Mutating a minibinder against glycine cleavage system H protein

Target, glycine cleavage system H protein: MTRDDLLYSKEHEWLSTDGTGTATVGITDYATQELGDVVFVSLPQVGQQVSAGTAIGEVESTKSVSDLFSPVSGTVTEVNEKLAEAPELVNSDPFGQGWLFKVEYTEEPTDLLGRQEYLALTAD

Starting minibinder: GRLDVELLSKRELSDGFTFLVVRIRDTDILIKILYRVEDDEVRELRVFIKAPNGEWIVYRGEVRGENFVPVTVDGIRISYDSYLDIVERLR

Here is the predicted structure of the unmutated complex.
């Protein structure tokens, strides 16, 4: 799975779908650069209903605390439990081992960007 | 009191912060401590406790100026002095 195959939100999340109604969510390398060293991630609970654009958790670095959103509405099916002990995976591998949670969704997301659109958003 | 902990991780981060991750021995209680030392004193302390039920207890703020209220997690009392003791043992 490459960065070119992902969808992106304006909140700097990425979304990878398997085509069957399940998506994996994380934050982008841009977001991690802005945050700095991540020390804590508050993730949603398995079974929790989430709505696109609603804050569902947070990411805390040495510098700041930022809200975590879901880019898609649905039910959380999995969370990355490794982040409890190793939140630095978000910094070191944001598109891989630093994934955050998975959502089973019923409606296709409507406001997501492709990679080139996202890069244009974060340019400057 | 003194908590019997095992060190899982110690990392030096930007701006002089040190980040400790410990587990209270023989439990599923995780304590993460982000701290900075200036002039041999702890100046800033943020604490994240993961209880066995998966919930987080979070304390943020400058030393002694914030609400580091004692908590009991699975019958184990954890307080501000607990965090300082852990930091001093593992510095």
């Amino acid at each position: 799975m490459t960065r070119d195959d992902l969808l992106y939100s304006k909140e700097h999340e990425w979304l990878s779908t398997d085509g069957t109604g399940t998506a994996t969510v994380g934050i982008t390398d841009y977001a991690t650069q802005e945050l700095g060293d991540v020390v804590f991630v508050s993730l949603p609970q398995v079974g929790q209903q989430v709505s696109a654009g609603t804050a569902i958790g947070e990411v805390e670095s040495t510098k700041s605390v930022s809200d975590l959103f879901s880019p898609v509405s649905g039910t959380v099916t999995e969370v990355n439990e490794k982040l409890a002990e190793a939140p630095e995976l978000v910094n070191s591998d944001p598109f891989g081992q630093g994934w955050l949670f998975k959502v089973e969704y019923t409606e296709e997301p409507t406001d997501l960007l492709g990679r080139q659109e996202y890069l244009a958003l974060t340019a400057d | 009191g003194r908590l019997d902990v095992e060190l899982l991780s110690k990392r030096e981060l930007s701006d002089g912060f040190t980040f400790l991750v410990v587990r209270i021995r023989d439990t599923d209680i995780l304590i993460k401590i982000l701290y900075r030392v200036e002039d041999d004193e702890v100046r800033e302390l943020r604490v994240f406790i993961k209880a066995p039920n998966g919930e987080w207890i979070v304390y943020r703020g400058e030393v002694r100026g914030e609400n580091f209220v004692p908590v009991t997690v699975d019958g184990i009392r954890i307080s501000y002095d607990s965090y300082l003791d852990i930091v001093e043992r593992l510095r």

All structures and binding effects described here come from computation rather than measurement.

Mutant 1 is F48H+W56L. The binder's Phe48, on strand 4, rests against target Val39, Phe40 and Glu60, and its Trp56, on strand 5, against target Phe40 and Ala84. Predicted binding after F48H+W56L is about the same, so the starting sequence remains the working design. His48 keeps only Phe40, Leu56 makes no lasting contact, and the binder's Lys32, Lys50 and Val58 lose contacts. Its Phe19, Lys32 and Arg46 now reach target Phe40, which may compensate.

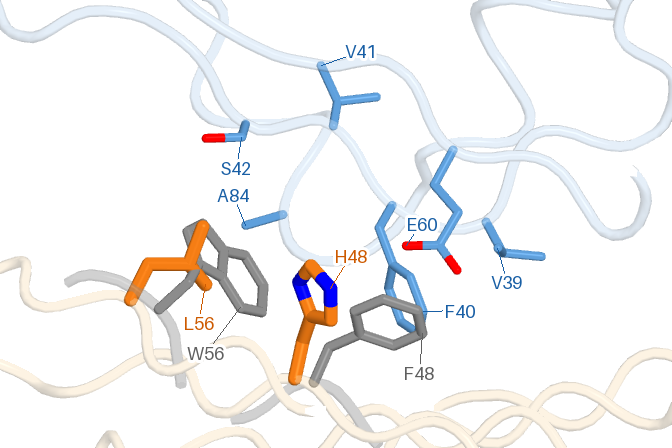
F48H+W56L near target Val39, Phe40, Glu60 and Ala84, with old side chains gray, new ones orange and target residues blue. Here and below, any dashes link polar atoms that lie close in one sampled model; a bond that most other predictions lack is treated as absent in the text.

Mutant 2 is K32F, on strand 3, where lysine hydrogen-bonds to the backbone of target Val39 and Ala84. The prediction classifies it as strongly affinity-reducing. No reliable bound arrangement emerges, plausibly because a bulky ring cannot donate hydrogen bonds to those backbone oxygens.

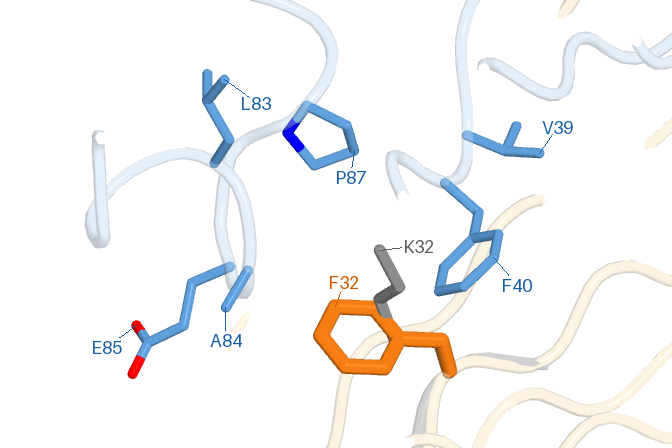
K32F overlaid on the working design's pose, near target Val39, Phe40 and Ala84.

Mutant 3 is F17A+R23P+R60K. On binder strand 2, Phe17 touches target Thr62 and Arg23 pairs with target Glu85; on strand 5, Arg60 forms salt bridges with target Glu58 and Glu60. If we introduce these mutations, we see much looser predicted binding. The binder cannot be placed with confidence. Proline may disrupt the strand, but no mutation can be blamed individually.

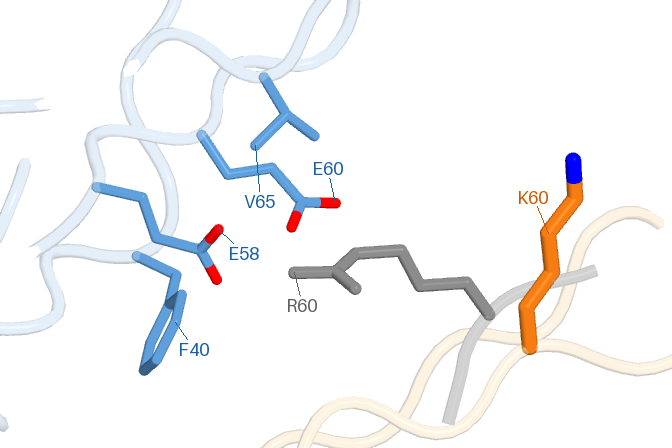
R60K overlaid on the working design's pose, near target Glu58 and Glu60.

Mutant 4 is F17N+F48E+R60N. It replaces the binder's ring beside target Thr62, its ring against target Val39, Phe40 and Glu60, and its arginine bridging target Glu58 and Glu60. Predicted binding moves sharply downward. The new contacts are uncertain, though adding an acid and removing a base near target Glu60 probably both hurt.

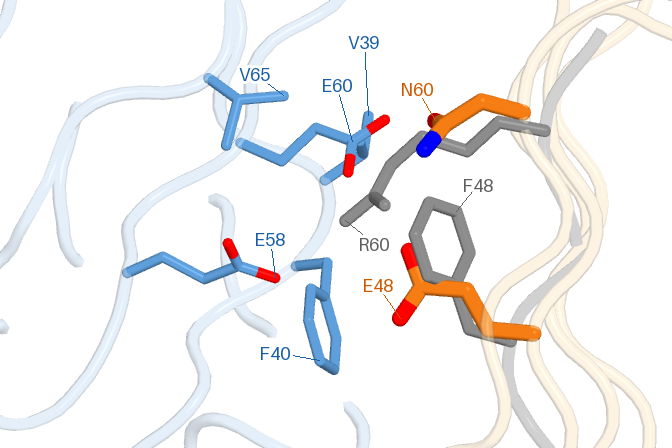
F48E+R60N superimposed on the earlier pose, with target Val39, Phe40, Glu58 and Glu60.

Mutant 5 is L13H+V58L. The binder's Leu13, on strand 1, lies against target Asp37 and Thr62, and its Val58, on strand 5, against target Phe40. Swapped into the working design, the pair severely impairs modelled binding. No dependable complex results; either position may be sensitive to side-chain shape.

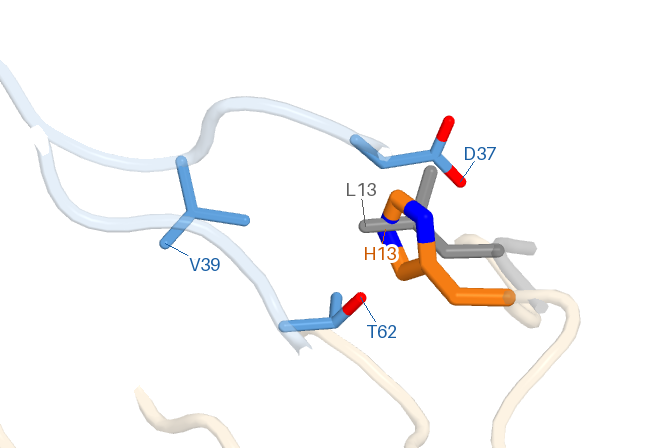
L13H beside target Asp37, Val39 and Thr62.

Mutant 6 is F19R+R46F+F48H. On binder strand 2, Phe19 covers target Val39 and Pro87. On strand 4, Arg46 pairs with target Glu60 and hydrogen-bonds to the backbone of target Ser61 and Thr62, while Phe48 meets target Val39, Phe40 and Glu60. Binding afterward is predicted to be far weaker. The binder's placement is unresolved. Since F48H is tolerated in mutant 1, suspicion falls on the charge introduced at a nonpolar patch and the loss of Arg46's polar bonds.

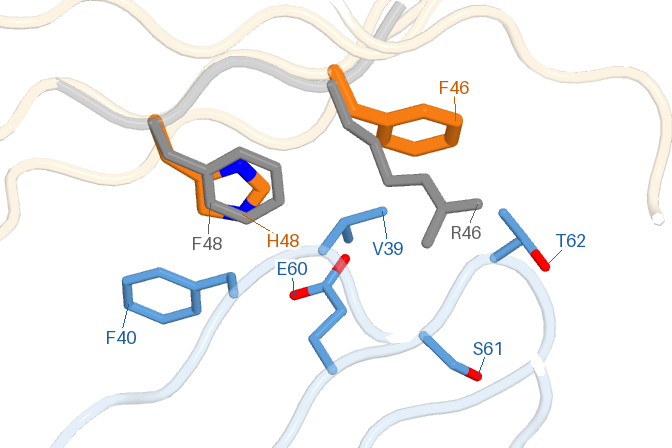
R46F+F48H superimposed on the earlier pose, with target Phe40, Glu60, Ser61 and Thr62.

Mutant 7 is K32R, again replacing the lysine bonded to the backbone of target Val39 and Ala84. Its predicted classification is affinity-reducing. Yet arginine keeps those bonds, adds one to the backbone of target Glu85 and leans on Glu85 and Pro87. The contacts do not explain the loss; fitting the larger group here may carry a cost.

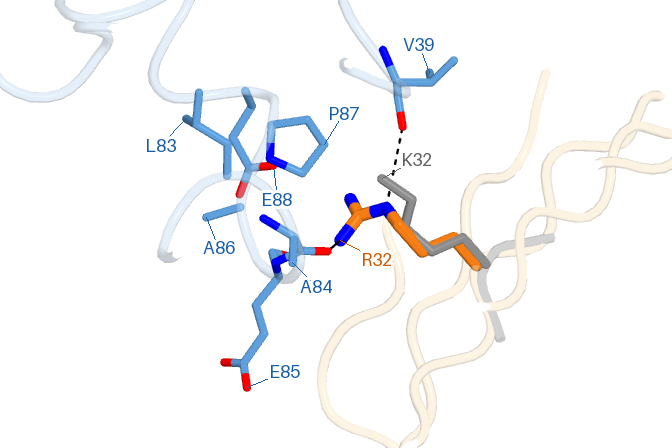
K32R among target Val39, Ala84, Glu85 and Pro87.

Mutant 8 is F17Y+E62R. The binder's Phe17 touches target Thr62, while its loop residue Glu62 has no persistent partner on the target. If we introduce both, we see much tighter predicted binding, and this becomes the working design. Tyr17 still touches target Thr62 and Arg62 makes no lasting contact, so contacts offer no explanation. Reversing the loop's charge might suit this acidic target at a distance, but neither mutation is tested alone.

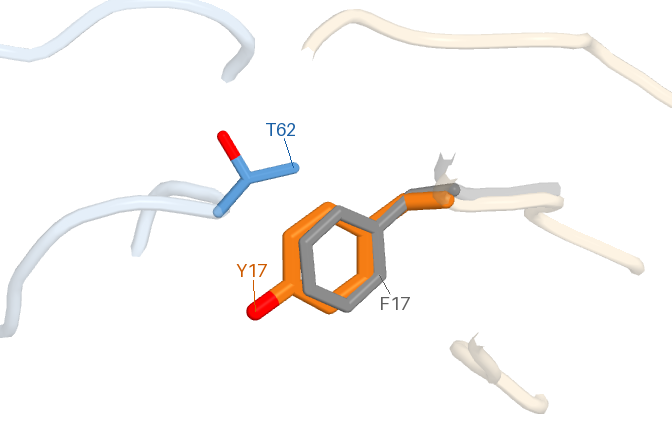
F17Y next to target Thr62.

Mutant 9 is R60N, replacing the strand 5 arginine that bridges target Glu58 and Glu60. The computed direction of binding is steeply downward. No convincing docked structure remains. This mutation isolates the binder's Arg60, and suggests that a short, neutral amide has neither the reach nor the charge to serve those glutamates.

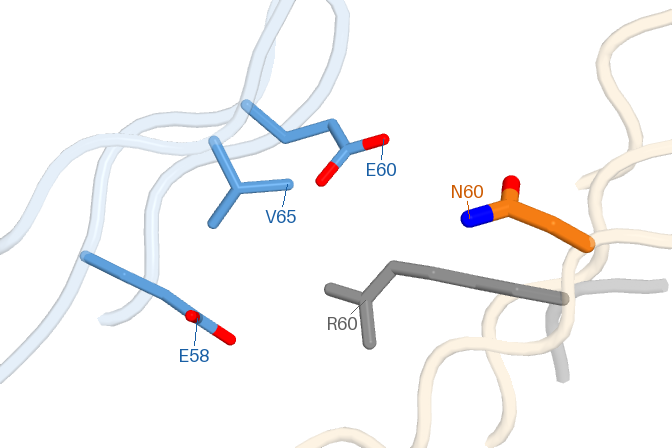
R60N facing target Glu58, Glu60 and Val65.

Mutant 10 is K32M, exchanging the lysine that bonds to the backbone of target Val39 and Ala84 for a similarly flexible chain. Swapped into the working design, it impairs predicted binding. Methionine merely rests against target Ala84, which suggests that this position benefits from a hydrogen-bond donor.

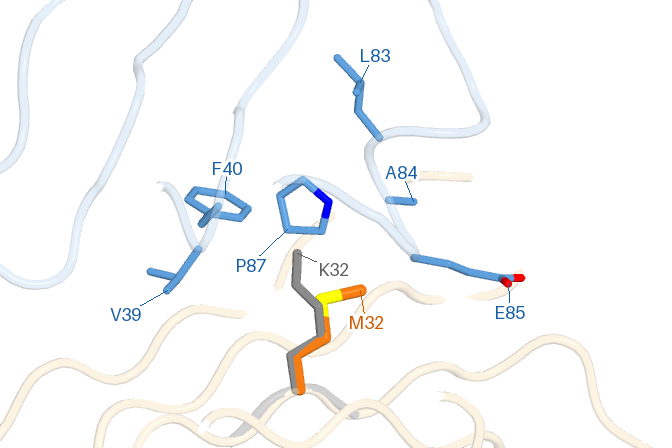
K32M near target Val39, Phe40 and Ala84.

Mutant 11 is Y17R+L30F+K50R. In the binder, Tyr17 touches target Thr62, Leu30 on strand 3 meets target Ala84 and Glu85, and Lys50 on strand 4 pairs with target Glu81 and touches Ala84. Modelled binding after these mutations is much weaker. No trustworthy pose is found. Larger side chains may crowd target Ala84, although losing the ring at binder position 17 could also matter.

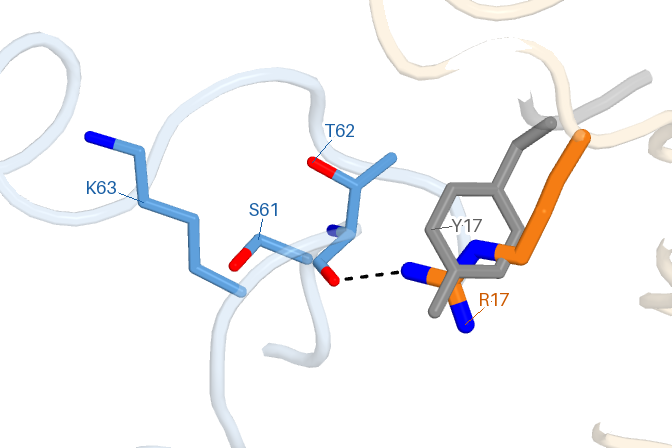
Y17R beside target Ser61, Thr62 and Lys63.

Mutant 12 is Y17F+K32Q+V69E. The binder's Tyr17 meets target Thr62, its Lys32 bonds to the backbone of target Val39 and Ala84, and its loop residue Val69 has no stable target contact. The mutant is classified as affinity-enhancing in the prediction, and all three mutations are carried forward. Phe17 retains its contact, Gln32 bonds only to the backbone of target Ala84, and Glu69 finds no steady partner. A neutral donor may be easier to bury than lysine, but the credit cannot be divided.

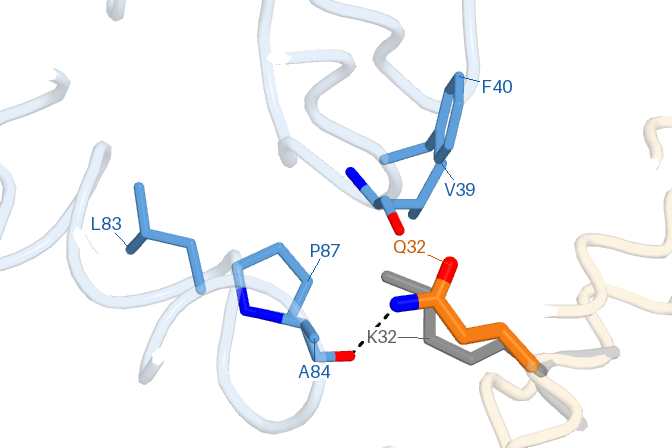
K32Q near target Val39, Leu83 and Ala84.

Mutant 13 is R11E, on strand 1, where arginine lies against target Glu88 and forms a salt bridge with it. If we introduce R11E, the prediction shows far looser binding. The new glutamate stays against Glu88, so repulsion between like charges probably replaces the attraction.

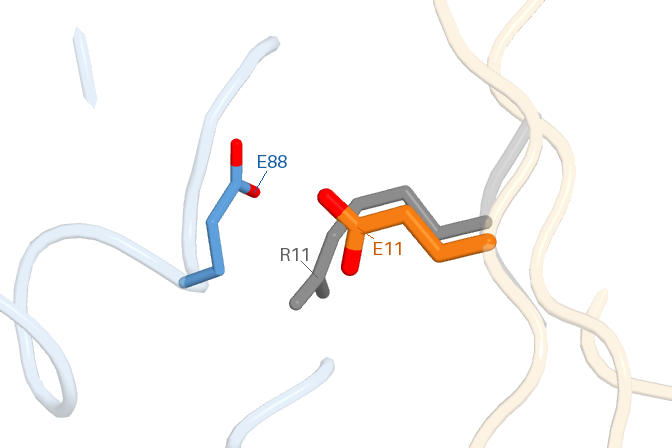
R11E opposite target Glu88.

Mutant 14 is Q32N, shortening the amide side chain that bonds to the backbone of target Ala84. Predicted binding moves upward, and this becomes the working design. Asparagine preserves the bond, while the binder's Arg11 loses its salt bridge to target Glu88. The contacts alone do not account for the gain; a shorter chain may make the same bond while giving up less freedom.

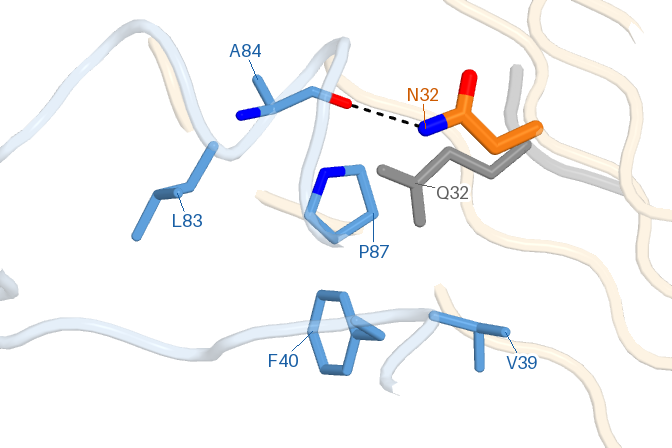
Q32N near target Val39, Ala84 and Pro87.

Mutant 15 is V21R+W56Y. The binder's Val21, on strand 2, touches target Glu85, and its Trp56 spans target Phe40 and Ala84. Swapped into the working design, the pair greatly impairs computed binding. The bound geometry is uncertain. Arginine may be too large despite the nearby acid, or tyrosine may fill tryptophan's space poorly.

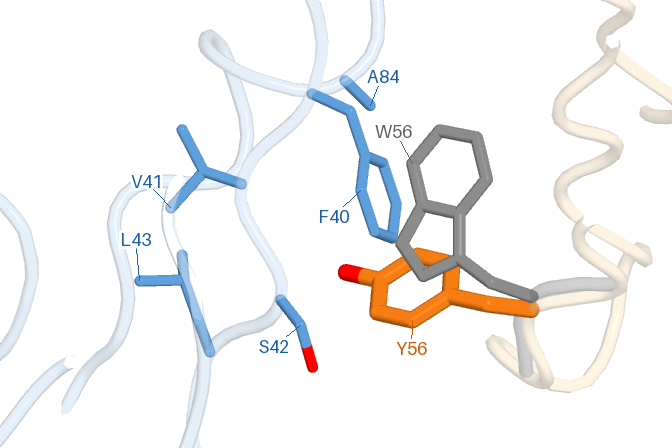
W56Y overlaid on the working design's pose, near target Phe40, Val41 and Ala84.

Mutant 16 is L13P+W56V+V58I. The binder's Leu13 contacts target Asp37 and Thr62; its Trp56 and Val58 share target Phe40, with the tryptophan also reaching Ala84. Binding after these mutations is expected to be far weaker. The model settles on no clear placement. Proline may distort strand 1 beside the binder's Ser14, which hydrogen-bonds to target Asp37, though the strand 5 mutations could contribute.

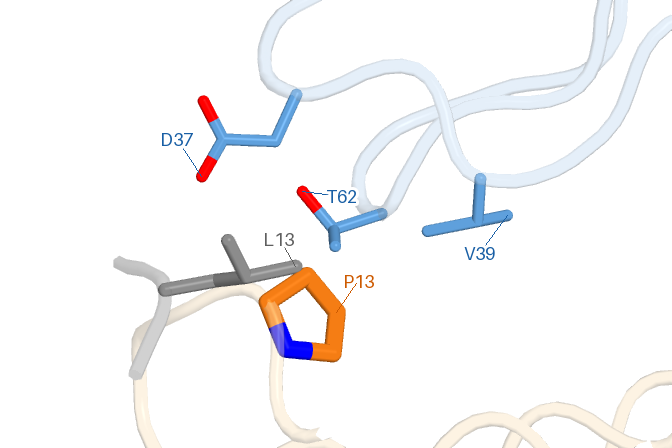
L13P beside target Asp37, Val39 and Thr62.

Mutant 17 is N32R+F48H+W56Y. In the binder, Asn32 bonds to the backbone of target Ala84, Phe48 meets target Val39, Phe40 and Glu60, and Trp56 meets target Phe40 and Ala84. The predicted classification is affinity-reducing. Arg32 trades the backbone bond for contact with target Phe40, His48 touches Phe40 and hydrogen-bonds to Glu60, and Tyr56 holds no lasting contact. The binder's Phe19 and Leu34 also reach Phe40 as its Val58 lets go. This rearrangement apparently fails to repay what is lost.

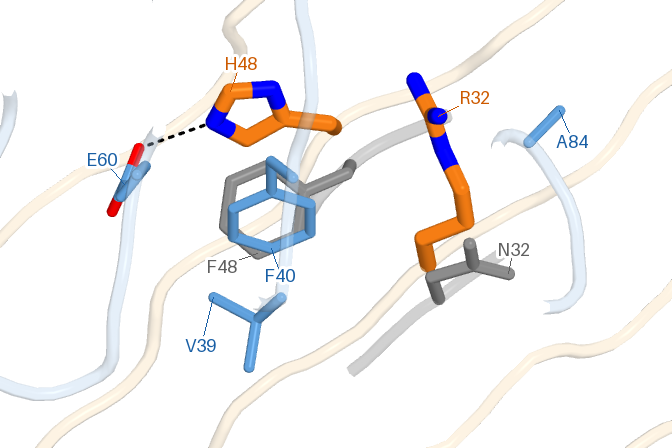
N32R+F48H with target Val39, Phe40, Glu60 and Ala84.

The best design overall is mutant 14, which carries K32N+E62R+V69E relative to the start. It has a confidently modelled interface and is predicted to bind far better than the starting minibinder.

Final sequence: GRLDVELLSKRELSDGFTFLVVRIRDTDILINILYRVEDDEVRELRVFIKAPNGEWIVYRGRVRGENFEPVTVDGIRISYDSYLDIVERLR

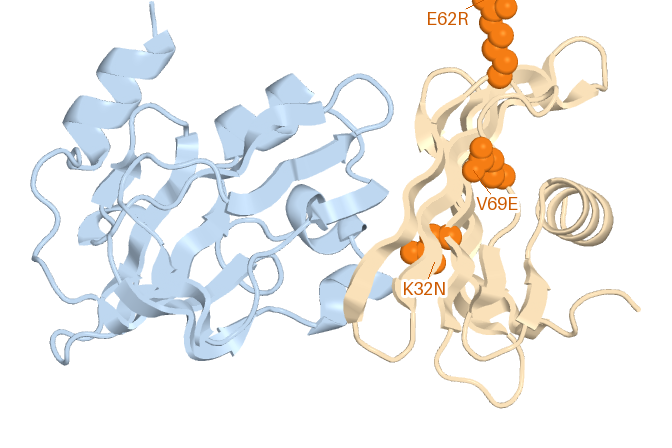
The whole final complex, with the target pale blue, the binder pale orange and the side chains of K32N+E62R+V69E as orange spheres.

The predictions favor a binder whose strands meet this target's acids with positive side chains. The clearest cases are the binder's Arg60, facing target Glu58 and Glu60, and its Arg11, near target Glu88. Its Arg46 and Lys50 pair with target Glu60 and Glu81, respectively, though neither is mutated alone. At binder position 32, the preference is for a compact, neutral donor to the backbone of target Ala84: asparagine outperforms glutamine, while arginine, methionine and especially phenylalanine fall short of lysine. The binder's loop residues Arg62 and Glu69 accompany gains, but their own contributions are unknown.

Around these polar contacts, the favored design keeps nonpolar side chains: Phe19, Phe48, Trp56 and Val58 over the patch around target Val39 and Phe40, Leu13 and Phe17 by target Thr62, and Leu30 by target Ala84. Binder positions 48 and 56 allow some latitude, since histidine and leucine together are about neutral. The predictions argue against removing the charge at binder position 60, placing an acid opposite target Glu88, and putting bulky or nonpolar groups at binder position 32. More tentatively, they also discourage proline in the contacting strands and charges in place of the interface's aromatic rings.